# Minibinder design against large ribosomal subunit protein uL18

The target was large ribosomal subunit protein uL18.

Target sequence: MANSRELFERRRRRNRTQLRKVSSGRPRLSVHRTLKQIYVQVIDDAAGKTLASASSLEKDLRSKLKSGGNKDAAAEIGKLIAERALKAGIKEVAFDRGGYKYHGRVKALADAAREGGLSF

Starting minibinder: GYSRAELERIIAEILELVVPMDSPEEGINHFVEIFRMATGDKSEDPGALARLRREARRRVERAFRERDQ

Modelled complex:
């Protein structure tokens, strides 16, 4: 049986392959997280550029958040990345959960990003 | 404004975020961005940015080596 790192990497590869099939040129909303923190980007893969980003480690957010590692923090980051992406002129994204499963903090982030105005 | 202890805590948390990335070069780019966001650094001085990137490279490349062992 593959170890947890190998399983994570297999899920990430599978998801990105599937995402390429259906992305239709949209920027990719990419999620990275640890037990304590979260970091998201909106990436234009064709240009190789990050168009917007947000992290629970940001100076202003560290003082507001009790923890960077819970669903409330994930929702805050989802709202924030949506605001920043919309300011950059981006409404439609392809959500890339990477090797993470779509539940918990990842789902909370995605739900908040949709509520904030992103379409995916 | 940050003590060395605070900076080392921030650095450790950034390293945990970037270590799962695909390459050290990607990790270095994101380390620099996250570190600037975490410390509120808005400087565009090329010399300061180059020094930060050198430090980021040292730490990220070490972390990737340890990941791959």
């Amino acid at each position: 049986m593959a170890n947890s790192r190998e399983l994570f990497e297999r899920r990430r590869r599978r998801n990105r392959t599937q995402l390429r099939k259906v992305s239709s040129g949209r920027p990719r909303l990419s999620v990275h997280r640890t037990l304590k923190q979260i970091y998201v980007q909106v990436i234009d893969d064709a240009a190789g550029k990050t168009l917007a980003s947000a992290s629970s480690l940001e100076k202003d957010l560290r003082s507001k958040l009790k923890s960077g590692g819970n669903k409330d923090a994930a929702a805050e980051i989802g709202k924030l990345i949506a605001e920043r992406a919309l300011k950059a002129g981006i409404k439609e994204v392809a959500f890339d959960r990477g090797g993470y499963k779509y539940h918990g903090r990842v789902k909370a982030l995605a739900d908040a990003a949709r509520e904030g105005g992103l379409s995916f | 404004g940050y003590s060395r202890a605070e900076l080392e805590r921030i650095i450790a948390e950034i390293l945990e975020l970037v270590v799962p990335m695909d390459s050290p070069e990607e990790g270095i780019n994101h380390f620099v961005e996250i570190f600037r966001m975490a410390t509120g650094d808005k400087s565009e001085d090329p010399g300061a940015l180059a020094r930060l990137r050198r430090e980021a490279r040292r730490r990220v490349e070490r972390a990737f080596r340890e990941r791959d062992q």

All structures and outcomes here came from computational predictions, and none reflects a measured affinity.

## Binder helices and connecting loop

Step 1 introduced Ile14Trp/Arg67Ser, and the variant was predicted to bind far more weakly than the starting design. Ile14, in binder helix 1, had only grazed target Leu57. Arg67, in helix 3, had rested against target Arg5 and made a backbone hydrogen bond to it, despite their like charges. The variant could not be placed reliably on the target, so its contacts offered no explanation. The starting design remained the current lead.

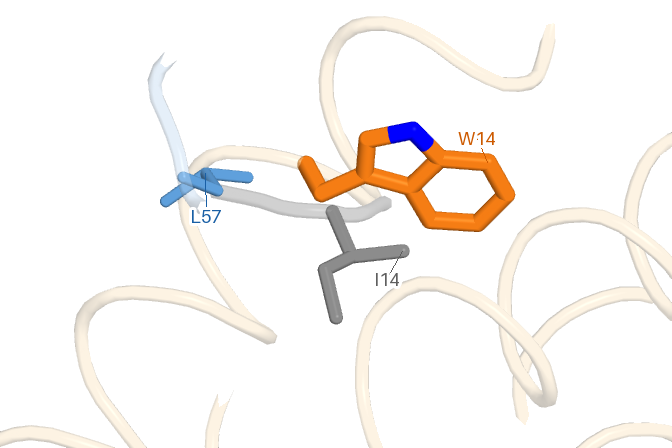
Ile14Trp near target Leu57, with the variant overlaid on the earlier pose, the old side chain in gray, the new one in orange and the target in blue. Each close-up shows one of several predicted models, with close polar atoms joined by dashes; the text goes by what most predictions agree on, which may be fewer bonds.

In step 2, His30Trp/Arg67Leu was predicted to impair binding severely and was discarded. His30, in binder helix 2, had lain against target Tyr39 and Gln41 and hydrogen-bonded to both. No dependable model of the new complex emerged. The larger indole ring may have crowded this site, although the change opposite target Arg5 could also have mattered.

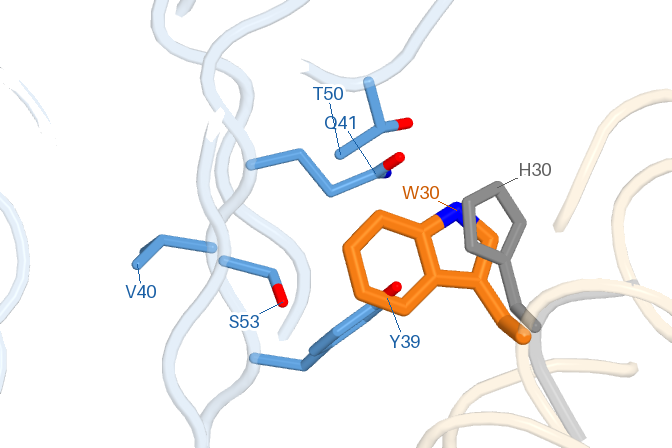
His30Trp overlaid on the earlier pose, among target Tyr39, Val40, Gln41, Thr50 and Ser53.

Glu13Gly/Asp22Lys, in step 3, was predicted to bind more weakly and was not kept. Binder Glu13 had hydrogen-bonded to target Gln37 and touched Leu57, while Asp22, in the loop after helix 1, had formed salt bridges with target Arg12 and Arg16. The variant's placement was uncertain, but those arginines would be expected to repel lysine, and glycine tends to destabilize helices.

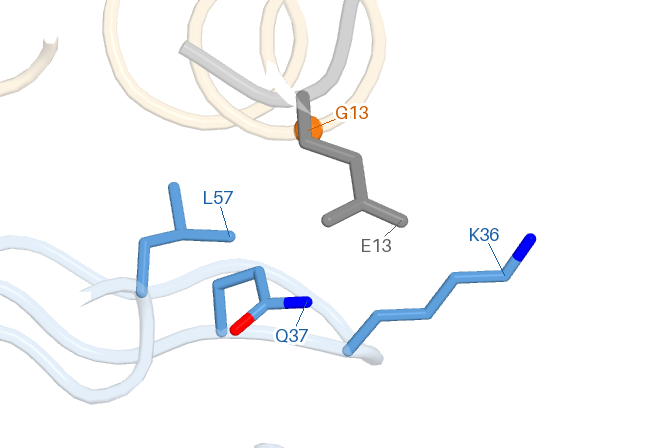
Glu13Gly beside target Lys36, Gln37 and Leu57.

Step 4 tried Leu17Ala/Arg67Val, which greatly weakened predicted binding and was dropped. From helix 1, binder Leu17 had nestled among target His32, Arg33, Thr34, Gln37 and Tyr39. Alanine was probably too small to fill that space. However, the variant had no trustworthy bound structure, and the effect of replacing binder Arg67 could not be separated out.

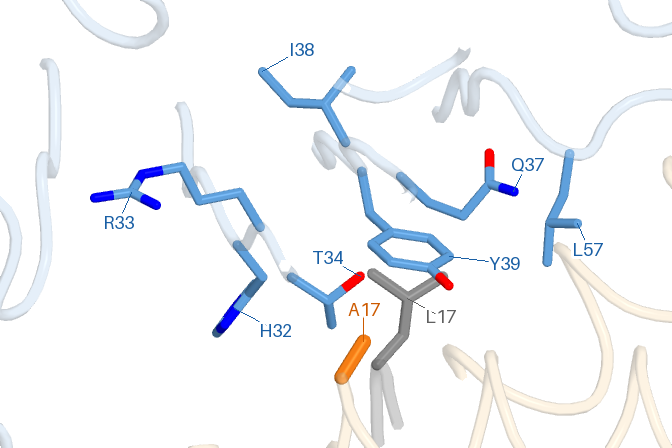
Leu17Ala and the surrounding target residues, including His32, Arg33, Thr34, Gln37 and Tyr39.

With Tyr2Pro/Met37Phe in step 5, the binder was predicted to bind much more weakly, leaving the current lead unchanged. Tyr2, near the binder's N terminus, had merely brushed target Lys59 and Arg62. Met37, in helix 2, had leaned on target Tyr39 and Glu58 and shared a main-chain hydrogen bond with Lys59. A rigid ring may have fitted poorly where flexible methionine lay, though the new complex was too uncertain to confirm this.

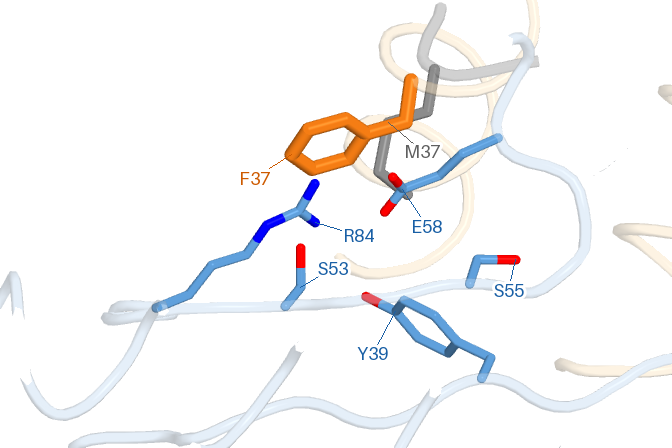
Met37Phe near target Tyr39, Ser53, Ser55, Glu58 and Arg84.

Step 6, Glu33Thr/Met37Gln, was predicted to impair binding and was set aside. In binder helix 2, Glu33 had hydrogen-bonded to target Ser53, which the shorter threonine scarcely reached. Binder Gln37 made its own hydrogen bond to that serine and kept the contacts with target Glu58 and Lys59, but lost methionine's packing against Tyr39. The new bond apparently did not make up for these losses.

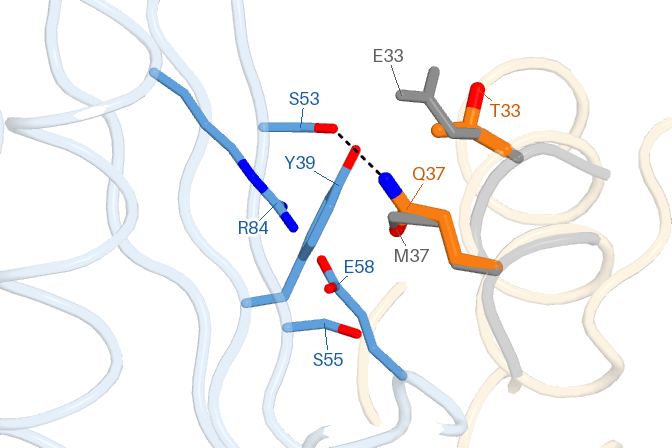
Glu33Thr/Met37Gln with target Tyr39, Ser53, Ser55, Glu58 and Arg84.

Step 7 introduced Glu13Asp/Asp22Glu, and the variant was predicted to bind more tightly. Binder Asp13 retained the contacts with target Gln37 and Leu57 and added a salt bridge to Lys36. Binder Glu22 paired with target Arg12, though not with Arg16 in this model. Both mutations kept a negative charge while altering its reach. The new salt bridge was a plausible source of the gain, but neither mutation was tested alone. This variant became the current lead.

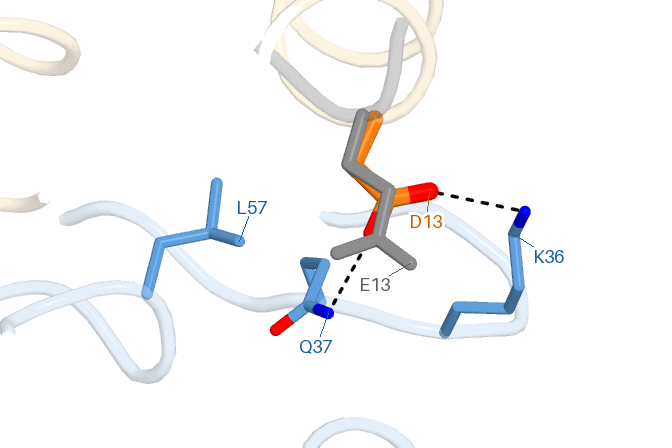
Glu13Asp beside target Lys36, Gln37 and Leu57.

## Target surface around His32, Gln37 and Tyr39

In step 8, Met21Phe/Met37Arg was predicted to bind more weakly than the current lead and was rejected. In the binder loop, Phe21 kept methionine's contact with target His32, also reached Phe8 and Tyr100, and made a backbone hydrogen bond to Arg12. Binder Arg37 lost the packing against target Tyr39 and brought a positive charge close to Arg84.

Elsewhere, binder Glu22 traded its salt bridge with target Arg12 for a hydrogen bond to His32, while binder Glu16 and Leu17 lost contact with target Thr34 and His32, respectively. Repulsion and these rearrangements may have outweighed the added aromatic packing.

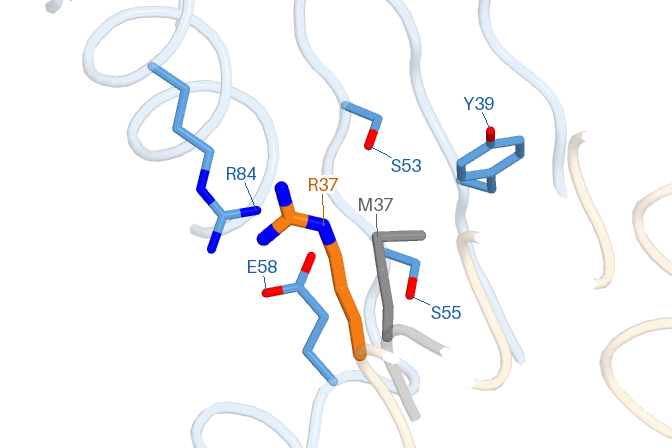
Met37Arg near target Tyr39, Ser53, Ser55, Glu58 and Arg84.

Glu16Thr/Glu22Trp followed in step 9, was predicted to impair binding and was not retained. Glu16, in binder helix 1, had rested on target Thr34, which threonine only skimmed. Binder Trp22 lay against target His32 and Tyr39 in place of the salt bridge to Arg12. Binder Tyr2 and Met37 gained some packing, but Asp13, Leu17 and Pro20 lost their respective links to target Lys36, His32 and Arg12. Extra packing seemed a poor substitute for charge pairing here.

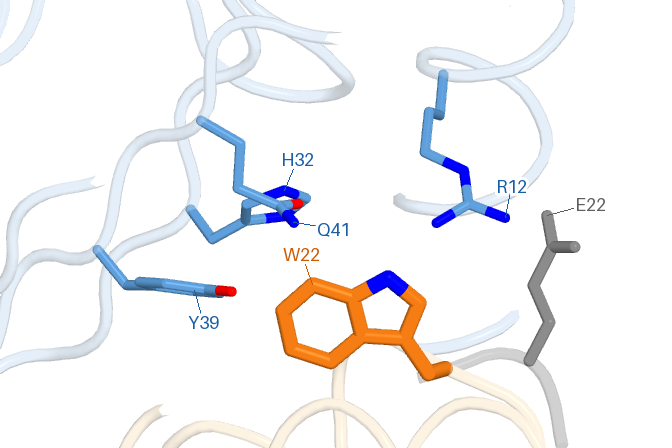
Glu22Trp with target Arg12, His32, Tyr39 and Gln41, the old binder overlaid on the new pose.

Step 10 repeated Glu33Thr/Met37Gln on the current lead, and predicted binding again weakened. Binder Thr33 gave up glutamate's hydrogen bonds to target Tyr39 and Ser53, and Gln37 once more exchanged packing against that tyrosine for a bond to the serine. Binder Leu17 also lost touch with target His32. The pair was discarded, and its recurring cost suggested that the original side chains suited this surface better.

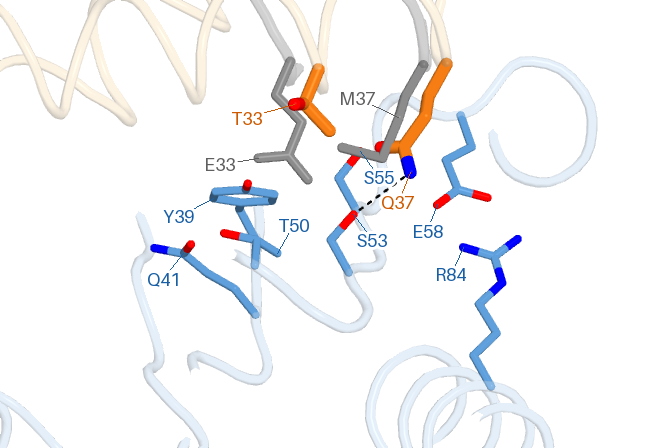
Glu33Thr/Met37Gln among target residues including Tyr39, Gln41, Ser53 and Glu58.

Asp13Pro/Ile14Lys, in step 11, was predicted to bind far more weakly and was dropped. Proline removed the binder carboxylate that had engaged target Lys36 and Gln37, and lysine put a charge where isoleucine had lightly touched target Leu57. Proline lacks a backbone amide hydrogen and may also have distorted helix 1, but no reliable structure was available to show this.

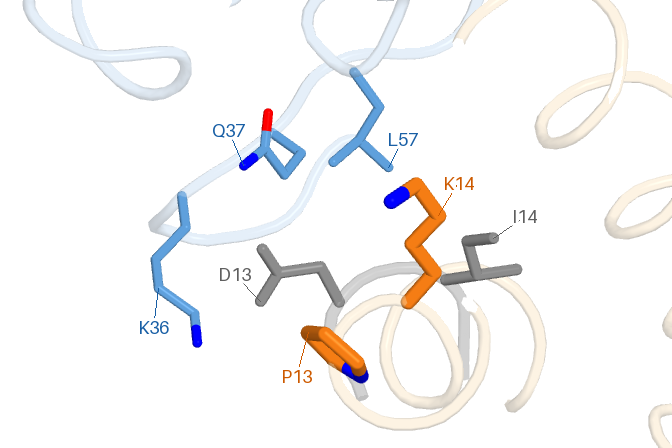
Asp13Pro/Ile14Lys overlaid on the earlier pose, beside target Lys36, Gln37 and Leu57.

Step 12 tried Ile11Thr/His30Thr, which was predicted to improve binding greatly. Position 11, in binder helix 1, had no consistent target contact before or after. Binder Thr30 still sat against target Tyr39, but lacked histidine's hydrogen bonds and its contact with Gln41. The contacts therefore did not explain the gain. A smaller residue at 30 may have let helix 2 settle more comfortably, or Thr11 may have acted indirectly. Both mutations were carried forward in the current lead.

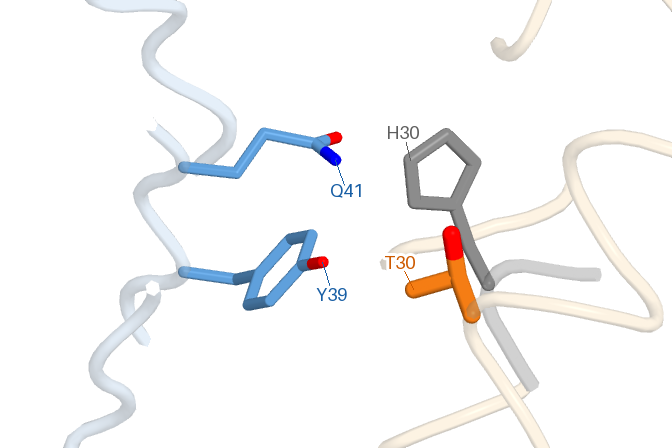
His30Thr next to target Tyr39 and Gln41.

## Central contacts and flanking target arginines

In step 13, Met37Gln/Asp68Ile sharply impaired predicted binding and was rejected. Binder Gln37 preserved the contacts with target Glu58 and Lys59 and added a hydrogen bond to Ser53. In helix 3, binder Asp68 had formed a salt bridge with target Arg5, which isoleucine hardly touched. Losing that charge pair may have contributed, but glutamine at 37 had also appeared in earlier variants with weaker predicted binding.

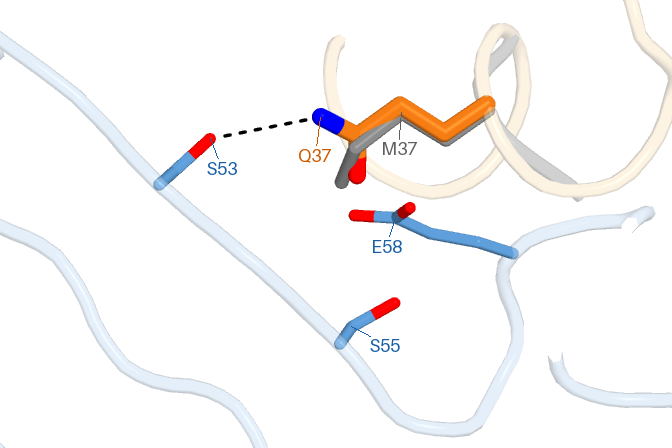
Met37Gln near target Ser53, Ser55 and Glu58.

The step 14 variant, Glu16Gln/Leu17Tyr, was predicted to bind much more weakly and was not kept. Binder Glu16 had contacted target Thr34, and Leu17 had occupied the patch between target His32 and Tyr39. The variant's position on the target was unresolved. Together with step 4, this suggested that the patch favored a medium-sized aliphatic side chain, although each replacement of the leucine came with another mutation.

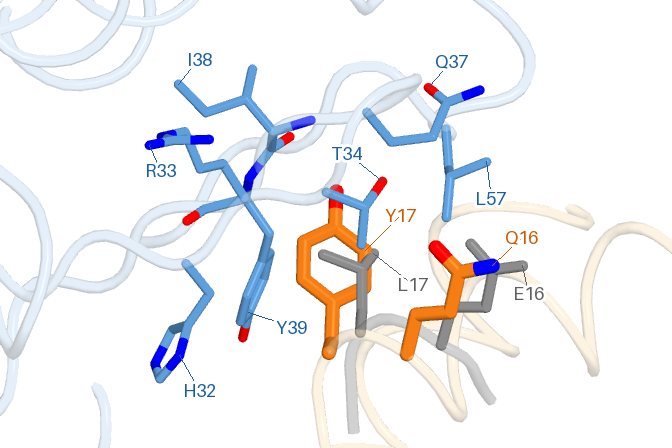
Glu16Gln/Leu17Tyr among target residues including His32, Arg33, Thr34, Gln37 and Tyr39.

Step 15, Pro20Glu/Thr30Val, left predicted binding about the same, so the current lead stood. In the binder loop, Glu20 kept the backbone hydrogen bond to target Arg12 and added a hydrogen bond to Tyr100, while binder Glu22 lost its packing against that arginine. Binder Val30 met target Tyr39 as threonine had, suggesting that the threonine hydroxyl was dispensable.

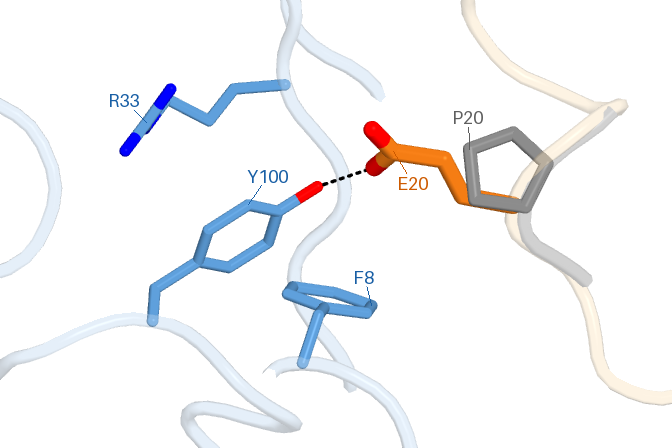
Pro20Glu with target Phe8, Arg33 and Tyr100.

With Glu22Asp/Thr30Ala in step 16, the variant was predicted to bind about as tightly as the current lead and was not adopted. Binder Glu22 by then formed salt bridges with both target Arg12 and Arg16, and aspartate kept them, though without the packing against Arg12. Even alanine at binder position 30 reached target Tyr39. Either acid thus seemed acceptable at 22, as did several small residues at 30.

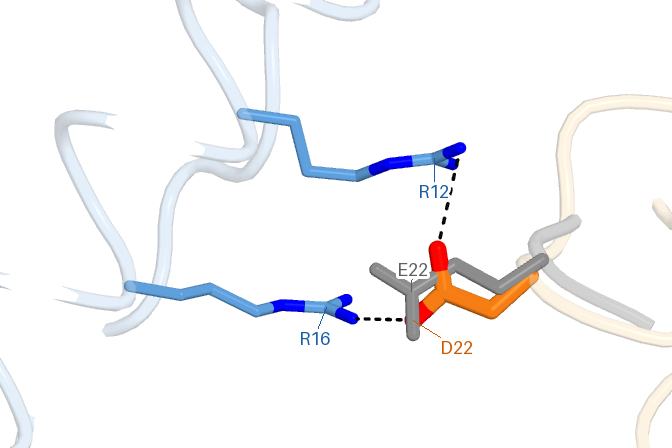
Glu22Asp facing target Arg12 and Arg16.

Step 17 introduced Tyr2Asp/Asp68Gln, with little change in predicted binding. Binder Asp2 turned a glancing contact with target Arg62 into a salt bridge, and binder Ile10 gained packing against the same arginine. Meanwhile, binder Gln68 lost the salt bridge to target Arg5. The changes may have cancelled, or neither charge pair may have mattered much. The current lead was retained.

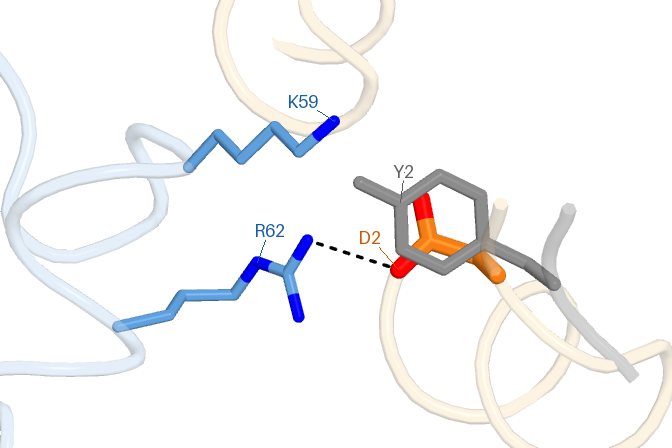
Tyr2Asp near target Lys59 and Arg62.

## The whole interface

The best design came from step 12 and carried Ile11Thr/Glu13Asp/Asp22Glu/His30Thr. Its interface was modelled with confidence, and it was predicted to bind far more tightly than the starting design.

Best design: GYSRAELERITADILELVVPMESPEEGINTFVEIFRMATGDKSEDPGALARLRREARRRVERAFRERDQ

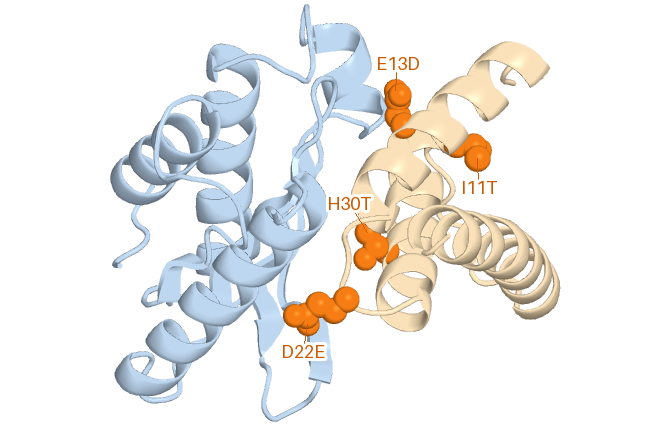
The whole complex, with the target in pale blue, the binder in pale orange and the side chains of Ile11Thr/Glu13Asp/Asp22Glu/His30Thr as orange spheres.

The predictions favored hydrophobic packing around target Tyr39 and Leu57, flanked by acidic binder residues facing the target's basic side chains. Binder Leu17, Met21, Ile34 and Ala38 supplied that packing, with flexible Met37 beside target Glu58 and Lys59. A small residue at binder position 30 (threonine, valine or alanine) suited target Tyr39, and glutamate at 33 had the reach to hydrogen-bond to target Tyr39 and Ser53. On the flanks, the models favored aspartate at 13 for target Lys36 and Gln37, and either acid at 22 for target Arg12 and Arg16. Binder Asp68 paired with target Arg5, though glutamine was tolerated there alongside Asp2.

Because mutations always came in pairs, these preferences remained inferences. Within that limit, the predictions argued against glycine or proline at binder position 13, tryptophan or lysine at 14 and 22, alanine or tyrosine at 17, and tryptophan at 30. They also favored keeping binder Glu16, Glu33, Met37 and Arg67, since every variant that replaced one of them was predicted to bind more weakly.